Scientist: The target is a transposase IS4-like domain-containing protein from Gammaproteobacteria: MRGSASTCISRRAKEVEVSFKTKNRGAIQHLAIDATGLKVYGEGEWKVKKHGTDGKRRVWRKLHIAVDTSTHEIVAAELSLSNVTDAEVLPNLLKQTRRKIIEISGDGAYDTRNCHDAIRIKRAFPLIPPREGAAFWEEGHPRNLAVVCQKLYGSNNKWKKRYGYHKRSLSETAMYRVKQLLGGKLSLRNYNAQVGESYAMIKALNKLTGLGMPETQYVV

The starting minibinder is: MAELIEALLEVFAEEGFSPELAFEIQTGRFSISEIESVLEKIRKIPDDGDREELFDLFHAYLRSIATGGSDDDALKALQKFLSFFKKVSNR

In silico complex, binder last:
Amino acid sequence: MRGSASTCISRRAKEVEVSFKTKNRGAIQHLAIDATGLKVYGEGEWKVKKHGTDGKRRVWRKLHIAVDTSTHEIVAAELSLSNVTDAEVLPNLLKQTRRKIIEISGDGAYDTRNCHDAIRIKRAFPLIPPREGAAFWEEGHPRNLAVVCQKLYGSNNKWKKRYGYHKRSLSETAMYRVKQLLGGKLSLRNYNAQVGESYAMIKALNKLTGLGMPETQYVV
Amino acid sequence: MAELIEALLEVFAEEGFSPELAFEIQTGRFSISEIESVLEKIRKIPDDGDREELFDLFHAYLRSIATGGSDDDALKALQKFLSFFKKVSNR
Repeated sequence: MRGSASTCISRRAKEVEVSFKTKNRGAIQHLAIDATGLKVYGEGEWKVKKHGTDGKRRVWRKLHIAVDTSTHEIVAAELSLSNVTDAEVLPNLLKQTRRKIIEISGDGAYDTRNCHDAIRIKRAFPLIPPREGAAFWEEGHPRNLAVVCQKLYGSNNKWKKRYGYHKRSLSETAMYRVKQLLGGKLSLRNYNAQVGESYAMIKALNKLTGLGMPETQYVV
Repeated sequence: MAELIEALLEVFAEEGFSPELAFEIQTGRFSISEIESVLEKIRKIPDDGDREELFDLFHAYLRSIATGGSDDDALKALQKFLSFFKKVSNR
């Protein structure tokens, strides 16, 4: 019996080398980061059937994506177990591309030093709303730009307008498309197979995007 | 540069900022407590339009610092802020 640390299944799929081919190779003006839950077929449903209706025990995974909002292409992705935080995954998502990124957006779950450090390493501008009651960080930190807005106006709304945070909504569209292609769930039972299933679907979606699917007005 | 710093010190003293803030302007950076002091002054501006523009100018200064702008660019942004602040304060 040998279960060494090298044979432990990671709670995250970052050990799987992945490159998502995209048609566009230039600078990314706005990269939007998001995560969603995907059900695993059969596991939660089996437990419900075996024990009656003991509540909705569902086994699910997190799919984390990074979307170029100009092209709708998914530039990076990682599948993780449900107990992995969104903030834990961001550095690896950013490592999946060498393209220059002008700004990076995420929801408040990404308002952590780790995420801000990863964004600074990419030399991108952070569009992450500070959490309610945020304190300033060290002098000159770009996060303080959002904090001054929050402190003056009592919410992040003025900051969102000033920085065009609404562009992030395109990541919701991309995530919706991924979930539609998957049918909202992962079919395979083995975790590594689920990783492969997720990544194959993202590659398929990017291929459809390259054929003009996000620009369906061309098909009119 | 000396002329810009001198004008900044005059405006800050007239608006009741502490002498420590005036001295730190000569070093080219605002501390967190100084940022909070500026925000307090901005909150007291009665006209909504003036308050928004004043904050926009101060925010441009802070952004120049946060994005690694040159010292000259940062000081020019600060000059715009203080010029408008002085103008609003004289109304």

Colleague: All structures and effects on binding here come from computer prediction, not laboratory measurement.

Scientist: Is the F55L/H59F candidate going to bind the target worse?

Colleague: Yes, it is predicted to bind far worse. Both positions lie in the binder's fourth helix. Phe55 rests against the target's Val148, Cys149, Leu152, Tyr153 and Arg162, while His59 touches its Leu145 and Arg162 and hydrogen-bonds to Tyr163. The candidate has no reliable pose, and with both edits made together, neither can be singled out.

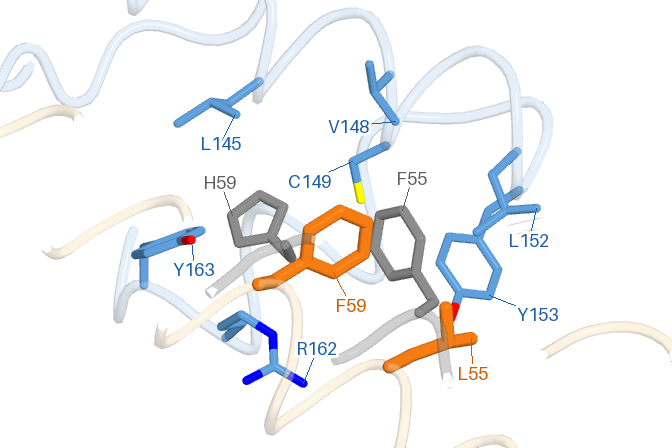
F55L/H59F near the target's Leu145, Val148, Arg162 and Tyr163, with old side chains gray, new ones orange and target residues blue. In every panel, a dashed line is a polar contact in that particular model; the description keeps to bonds found in a majority of the models.

Scientist: What does E36I/R63W do to binding?

Colleague: It greatly weakens predicted binding. Glu36, in the binder's third helix, lies against the target's Phe136, and Arg63, in the fourth, against its Leu145 and Tyr163. Hydrophobic replacements might seem to suit such neighbours, but no convincing complex emerges, so the cause stays unclear.

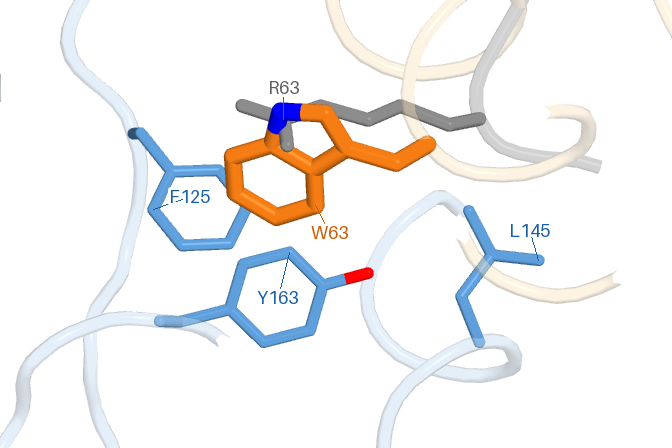
R63W with the target's Phe125, Leu145 and Tyr163.

Scientist: Is the T67I candidate a poorer binder than the best design so far?

Colleague: Yes, a much poorer one in the prediction. Thr67 ends the binder's fourth helix and touches Phe125 on a target strand. Isoleucine replaces its hydroxyl with a larger, greasy group, normally a fair partner for an aromatic ring. The binder's placement becomes uncertain, and the old contact doesn't explain why.

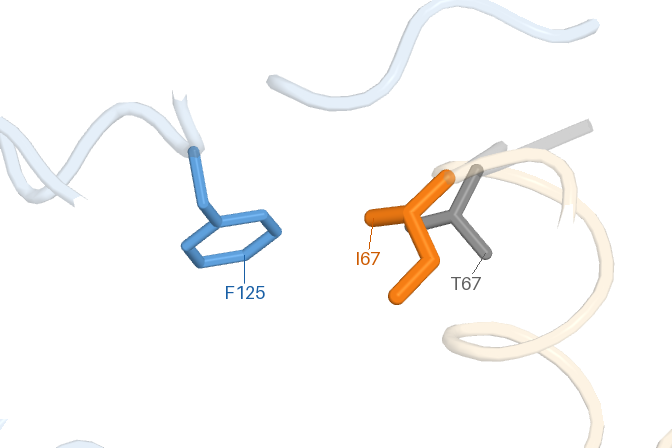
T67I beside the target's Phe125.

Scientist: Which better describes S31N/D56W: a stronger binder than the best design so far, or a weaker one?

Colleague: A weaker one, as modelled, with no dependable pose. The binder's Ser31, in a loop, only grazes the target's Glu139, but Asp56, in the fourth helix, forms a salt bridge with the target's Arg162. Tryptophan cannot pair charges that way, which may be the cost, though S31N could contribute.

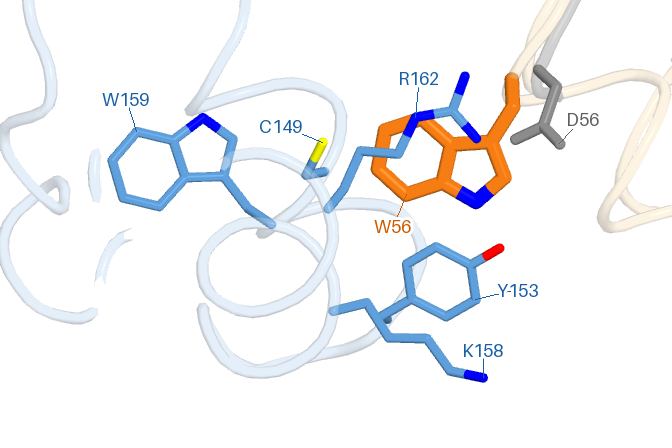
D56W near the target's Tyr153, Lys158, Trp159 and Arg162.

Scientist: If the binder carried I32F/A66N, would its binding get stronger?

Colleague: No, it is predicted to weaken sharply. Ile32, in the binder's third helix, sits against the target's loop residues Phe136 and Glu139. Ala66, in the fourth, nestles against the target's Pro142 and Leu145. Both replacements are bulkier and one is polar, so crowding is plausible, but there is no trustworthy pose to confirm it.

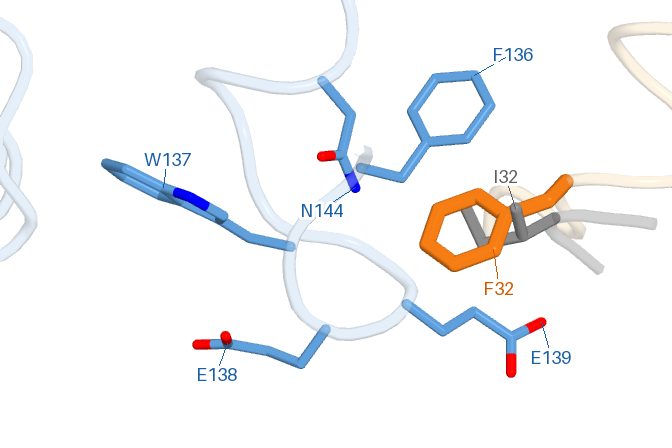
I32F near the target's Phe136, Trp137, Glu139 and Asn144.

Scientist: Is the candidate with F55L alone going to bind worse?

Colleague: Yes, far worse by prediction, again without a settled pose. Leucine is still hydrophobic, but probably cannot cover the target's surface from Val148 to Tyr153 and Arg162 as the broad ring does. This edit by itself is enough to produce a loss like the first candidate's.

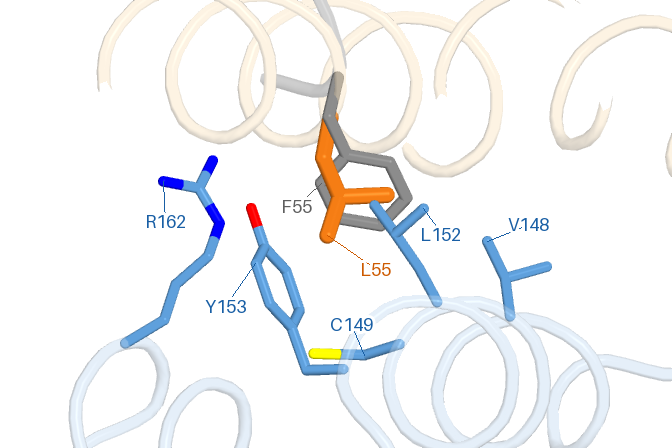
F55L among the target's Val148, Cys149, Leu152, Tyr153 and Arg162.

Scientist: What does E52L do to binding?

Colleague: It weakens modelled binding severely. Glu52, in the binder's fourth helix, hydrogen-bonds to the target's Tyr153 and forms a salt bridge with its Lys158. Leucine can do neither, and no reliable complex appears. I infer that this basic part of the target favors an acidic partner.

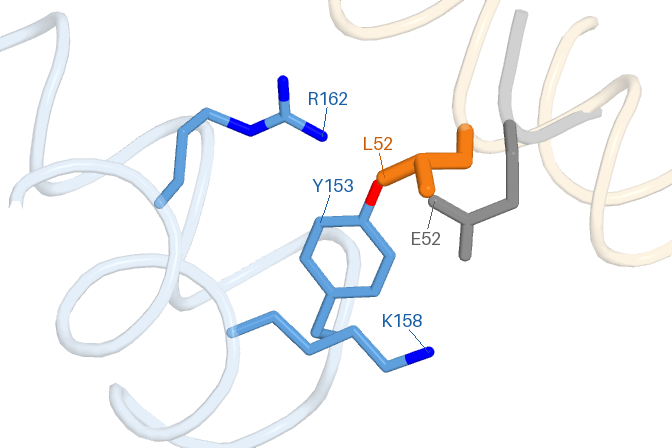
E52L near the target's Tyr153, Lys158 and Arg162.

Scientist: Is the A22I candidate a poorer binder than the best design so far?

Colleague: Yes, it is expected to be poorer, and its pose is uncertain. Ala22, in the binder's second helix, has no consistent contact with the target, so the interface offers no explanation. A bulkier, branched side chain might disturb the binder's own packing.

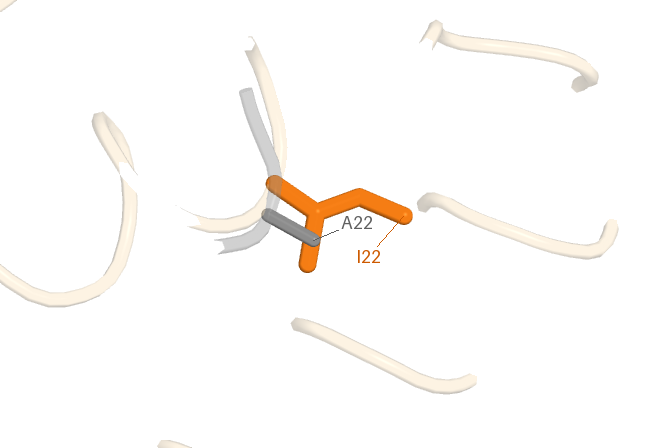
A22I, with no target residue near enough to draw.

Scientist: Which better describes R43K: a stronger binder or a weaker one?

Colleague: A stronger one in the prediction, so it becomes the best design so far. Arg43, in the binder's third helix, leans on the target's Leu152 and hydrogen-bonds to the backbone of its Lys151. Lysine keeps the positive charge and the Leu152 contact but drops the hydrogen bond. These contacts don't account for the gain.

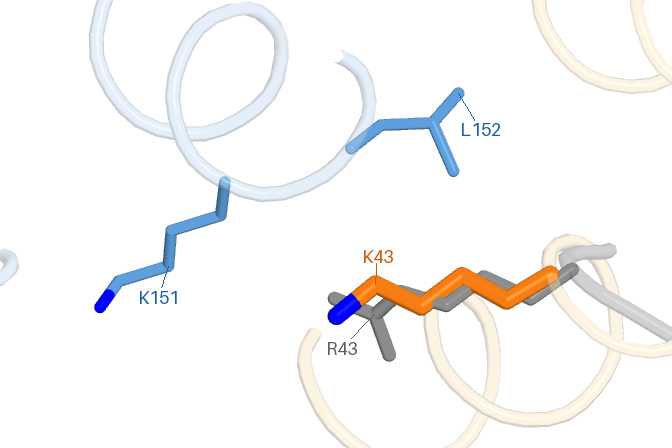
R43K beside the target's Lys151 and Leu152.

Scientist: If that binder also carried I32P, would its binding get stronger?

Colleague: No, it is computed to weaken instead. Proline still touches the target's Phe136 but loses isoleucine's contact with Glu139. Its short, rigid ring probably covers that target loop less well.

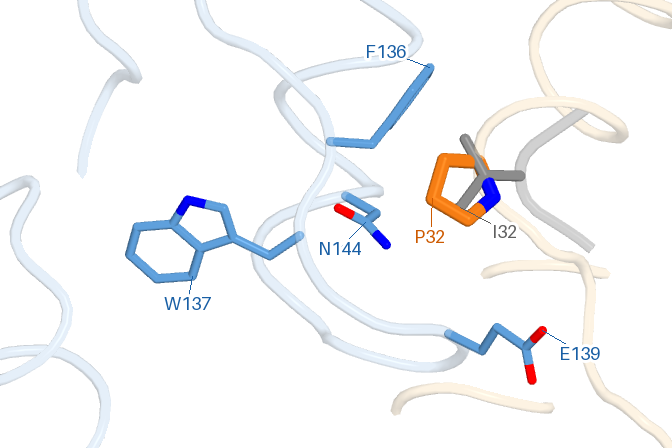
I32P near the target's Phe136, Trp137, Glu139 and Asn144.

Scientist: Is the L62N/T67I candidate going to bind worse?

Colleague: No, it is predicted to bind better, and both edits join R43K in the best design so far. The binder shifts on the target. In its fourth helix, Leu62 touches the target's Val148, whereas Asn62 meets Leu145. Ile67 keeps the target's Phe125 and adds Ala124. The binder's Arg29 gains packing and a hydrogen bond to the backbone of the target's Gly140, though it also nears the like-charged Arg120. Meanwhile, the binder's Ile35 and Glu36 leave the target's Phe136, and its Leu39 leaves Val148.

T67I alone fares badly in the starting design, so isoleucine's value may depend on the new pose, on Asn62 or on Lys43. Neither edit can take sole credit.

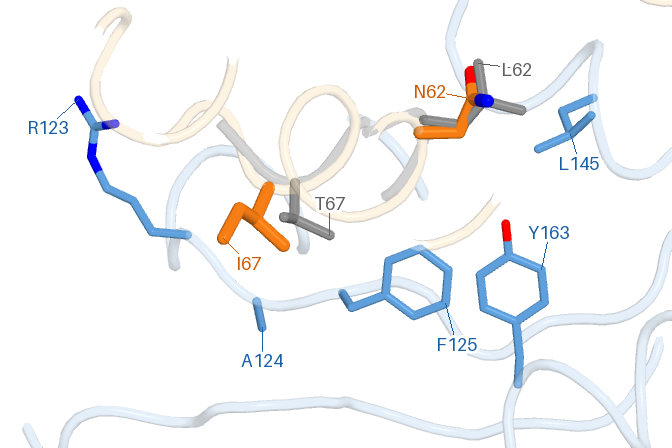
L62N/T67I, with the old binder laid onto the new pose, near the target's Ala124, Phe125, Leu145 and Tyr163.

Scientist: What does G69F do to binding?

Colleague: It weakens predicted binding. Gly69, in the loop after the binder's fourth helix, just brushes the target's Arg123, and phenylalanine merely brushes its Lys100 instead. The binder's Phe58 gains contact with the target's Leu145, but the new ring finds little to pack against. Losing glycine's flexibility may strain the loop.

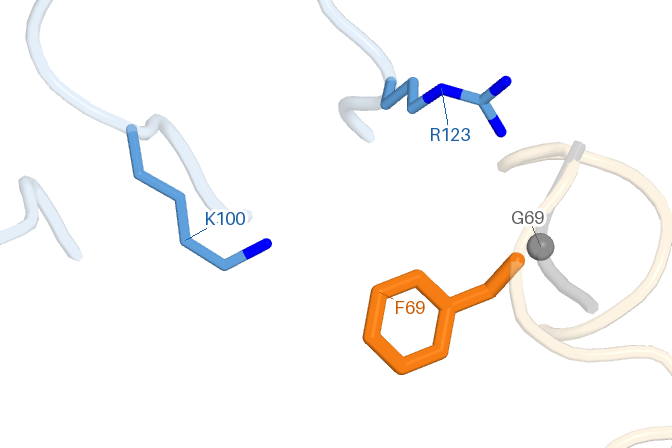
G69F with the target's Lys100 and Arg123.

Scientist: Is the candidate adding just H59F a poorer binder than the best design so far?

Colleague: No, it is a far better binder in the prediction, and the edit is kept. Phenylalanine retains histidine's packing against the target's Leu145, Arg162 and Tyr163, and also reaches Cys149 and Trp159. Its backbone hydrogen-bonds to Tyr163. Elsewhere, the binder's Asn62 gains packing and a hydrogen bond at the target's Pro142, and the backbone of Glu52 bonds to the target's Arg162, while the binder's Glu40 leaves Leu152.

A larger, nonpolar ring probably fills this mostly hydrophobic pocket better. The first candidate also contains H59F, but in the starting design and alongside F55L, which is damaging alone.

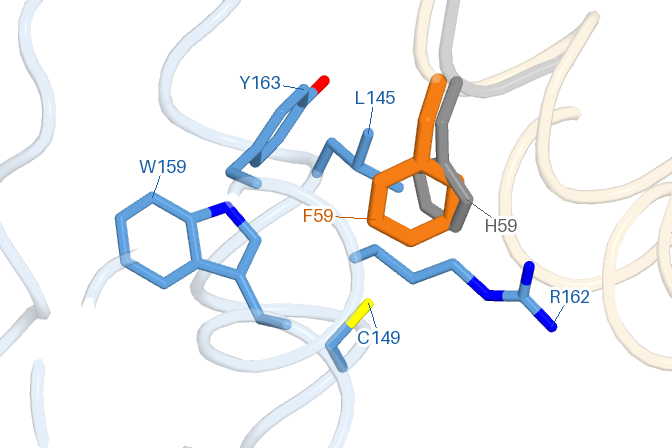
H59F among the target's Leu145, Cys149, Trp159, Arg162 and Tyr163.

Scientist: Which better describes R29E/E52K: a stronger binder or a weaker one?

Colleague: A weaker one, as computed. The binder's loop position 29 touches the target's Gly140 either way. Glu52, however, now forms a salt bridge with the target's Arg162, and lysine puts a positive charge beside that arginine and loses the backbone hydrogen bond. The binder's Phe55 also loses contact with Arg162. Repulsion is a likely cause, consistent with E52L also removing the acid, though R29E may share the blame.

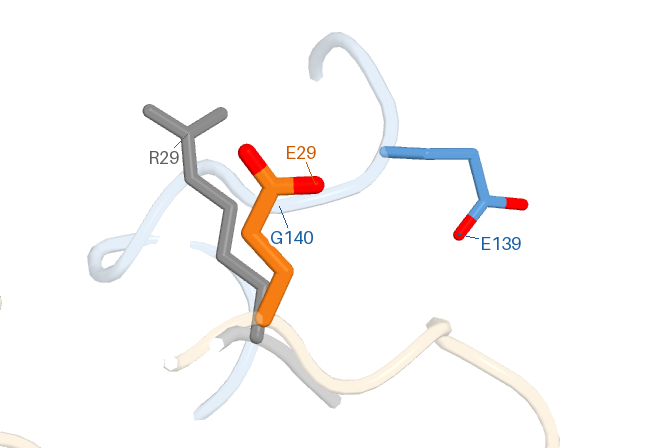
R29E beside the target's Glu139 and Gly140.

Scientist: If the binder carried F30E, would its binding get stronger?

Colleague: No, modelled binding weakens. Phe30, in a binder loop, hardly meets the target's Gly140. Glu30 gains a hydrogen bond to it, backbone to backbone, but the binder's Arg29 loses its packing there, and its Asn62 and Ile65 lose theirs on the target's Pro142. The ring may help hold these neighbours in place.

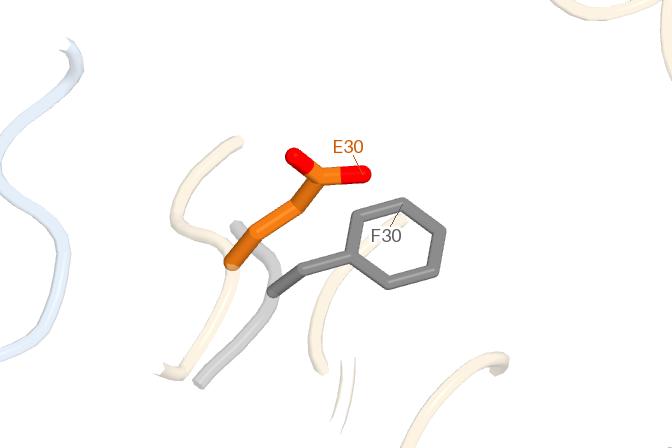
F30E, with no target residue close enough to draw.

Scientist: Is the D48E candidate going to bind worse?

Colleague: No, about equally well by prediction, and the edit isn't kept. Position 48, in the binder's fourth helix, makes no lasting target contact with either residue. A slightly longer side chain with the same charge probably changes little there.

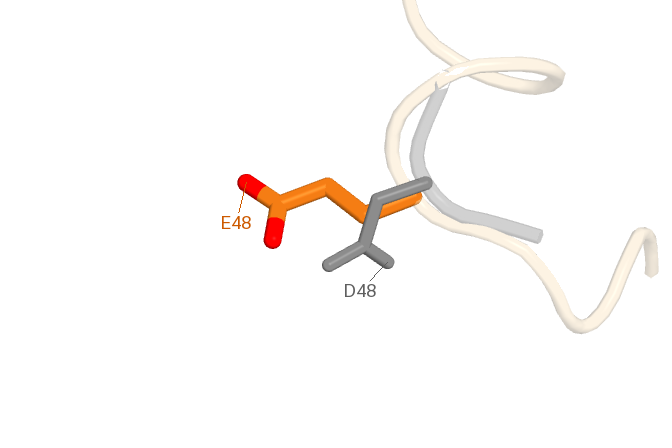
D48E, with no target residue within drawing range.

Scientist: Which design is best overall?

Colleague: The one carrying R43K/H59F/L62N/T67I, predicted to bind far better than the start, with a confidently modelled interface.

Its sequence is: MAELIEALLEVFAEEGFSPELAFEIQTGRFSISEIESVLEKIKKIPDDGDREELFDLFFAYNRSIAIGGSDDDALKALQKFLSFFKKVSNR

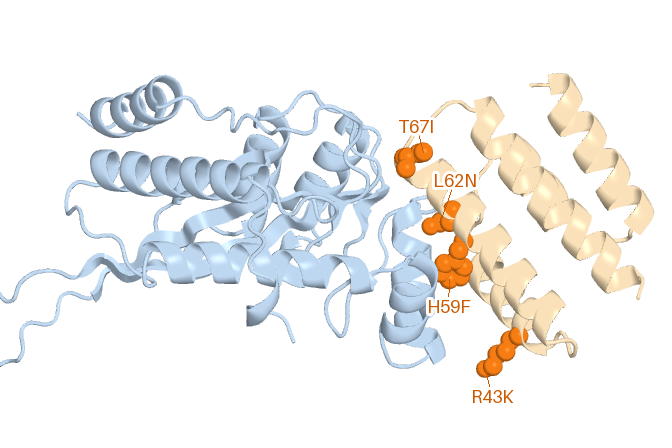
The whole final complex, with the target pale blue, the binder pale orange and side chains differing from the start as orange spheres.

Scientist: So what does this target want from a binder?

Colleague: The predictions favor phenylalanine at binder position 59, filling the pocket formed by the target's Leu145, Cys149, Trp159, Arg162 and Tyr163. Beside it, they favor an aromatic ring at 55 and acids at 52 and 56, all meeting the target's Arg162.

Further along that helix, the binder's Asn62 hydrogen-bonds to the target's Tyr163 and Pro142 backbone, and Arg63 pairs with its Glu103. Small Ala66 and hydrophobic Ile67 cover the target's Phe125, though Ile67 is favored only in a design that also has Asn62 and Lys43. On the binder's third helix, Ile32 meets the target's Phe136 loop, while Ile35 and Leu39 supply hydrophobic packing against its Leu145, Val148 and Leu152.

The predictions argue against shrinking the binder's Phe55, removing the negative charge at 52, putting proline at 32, trading Phe30 for an acid, or adding bulk at 22 or 69, where there is little target surface to meet.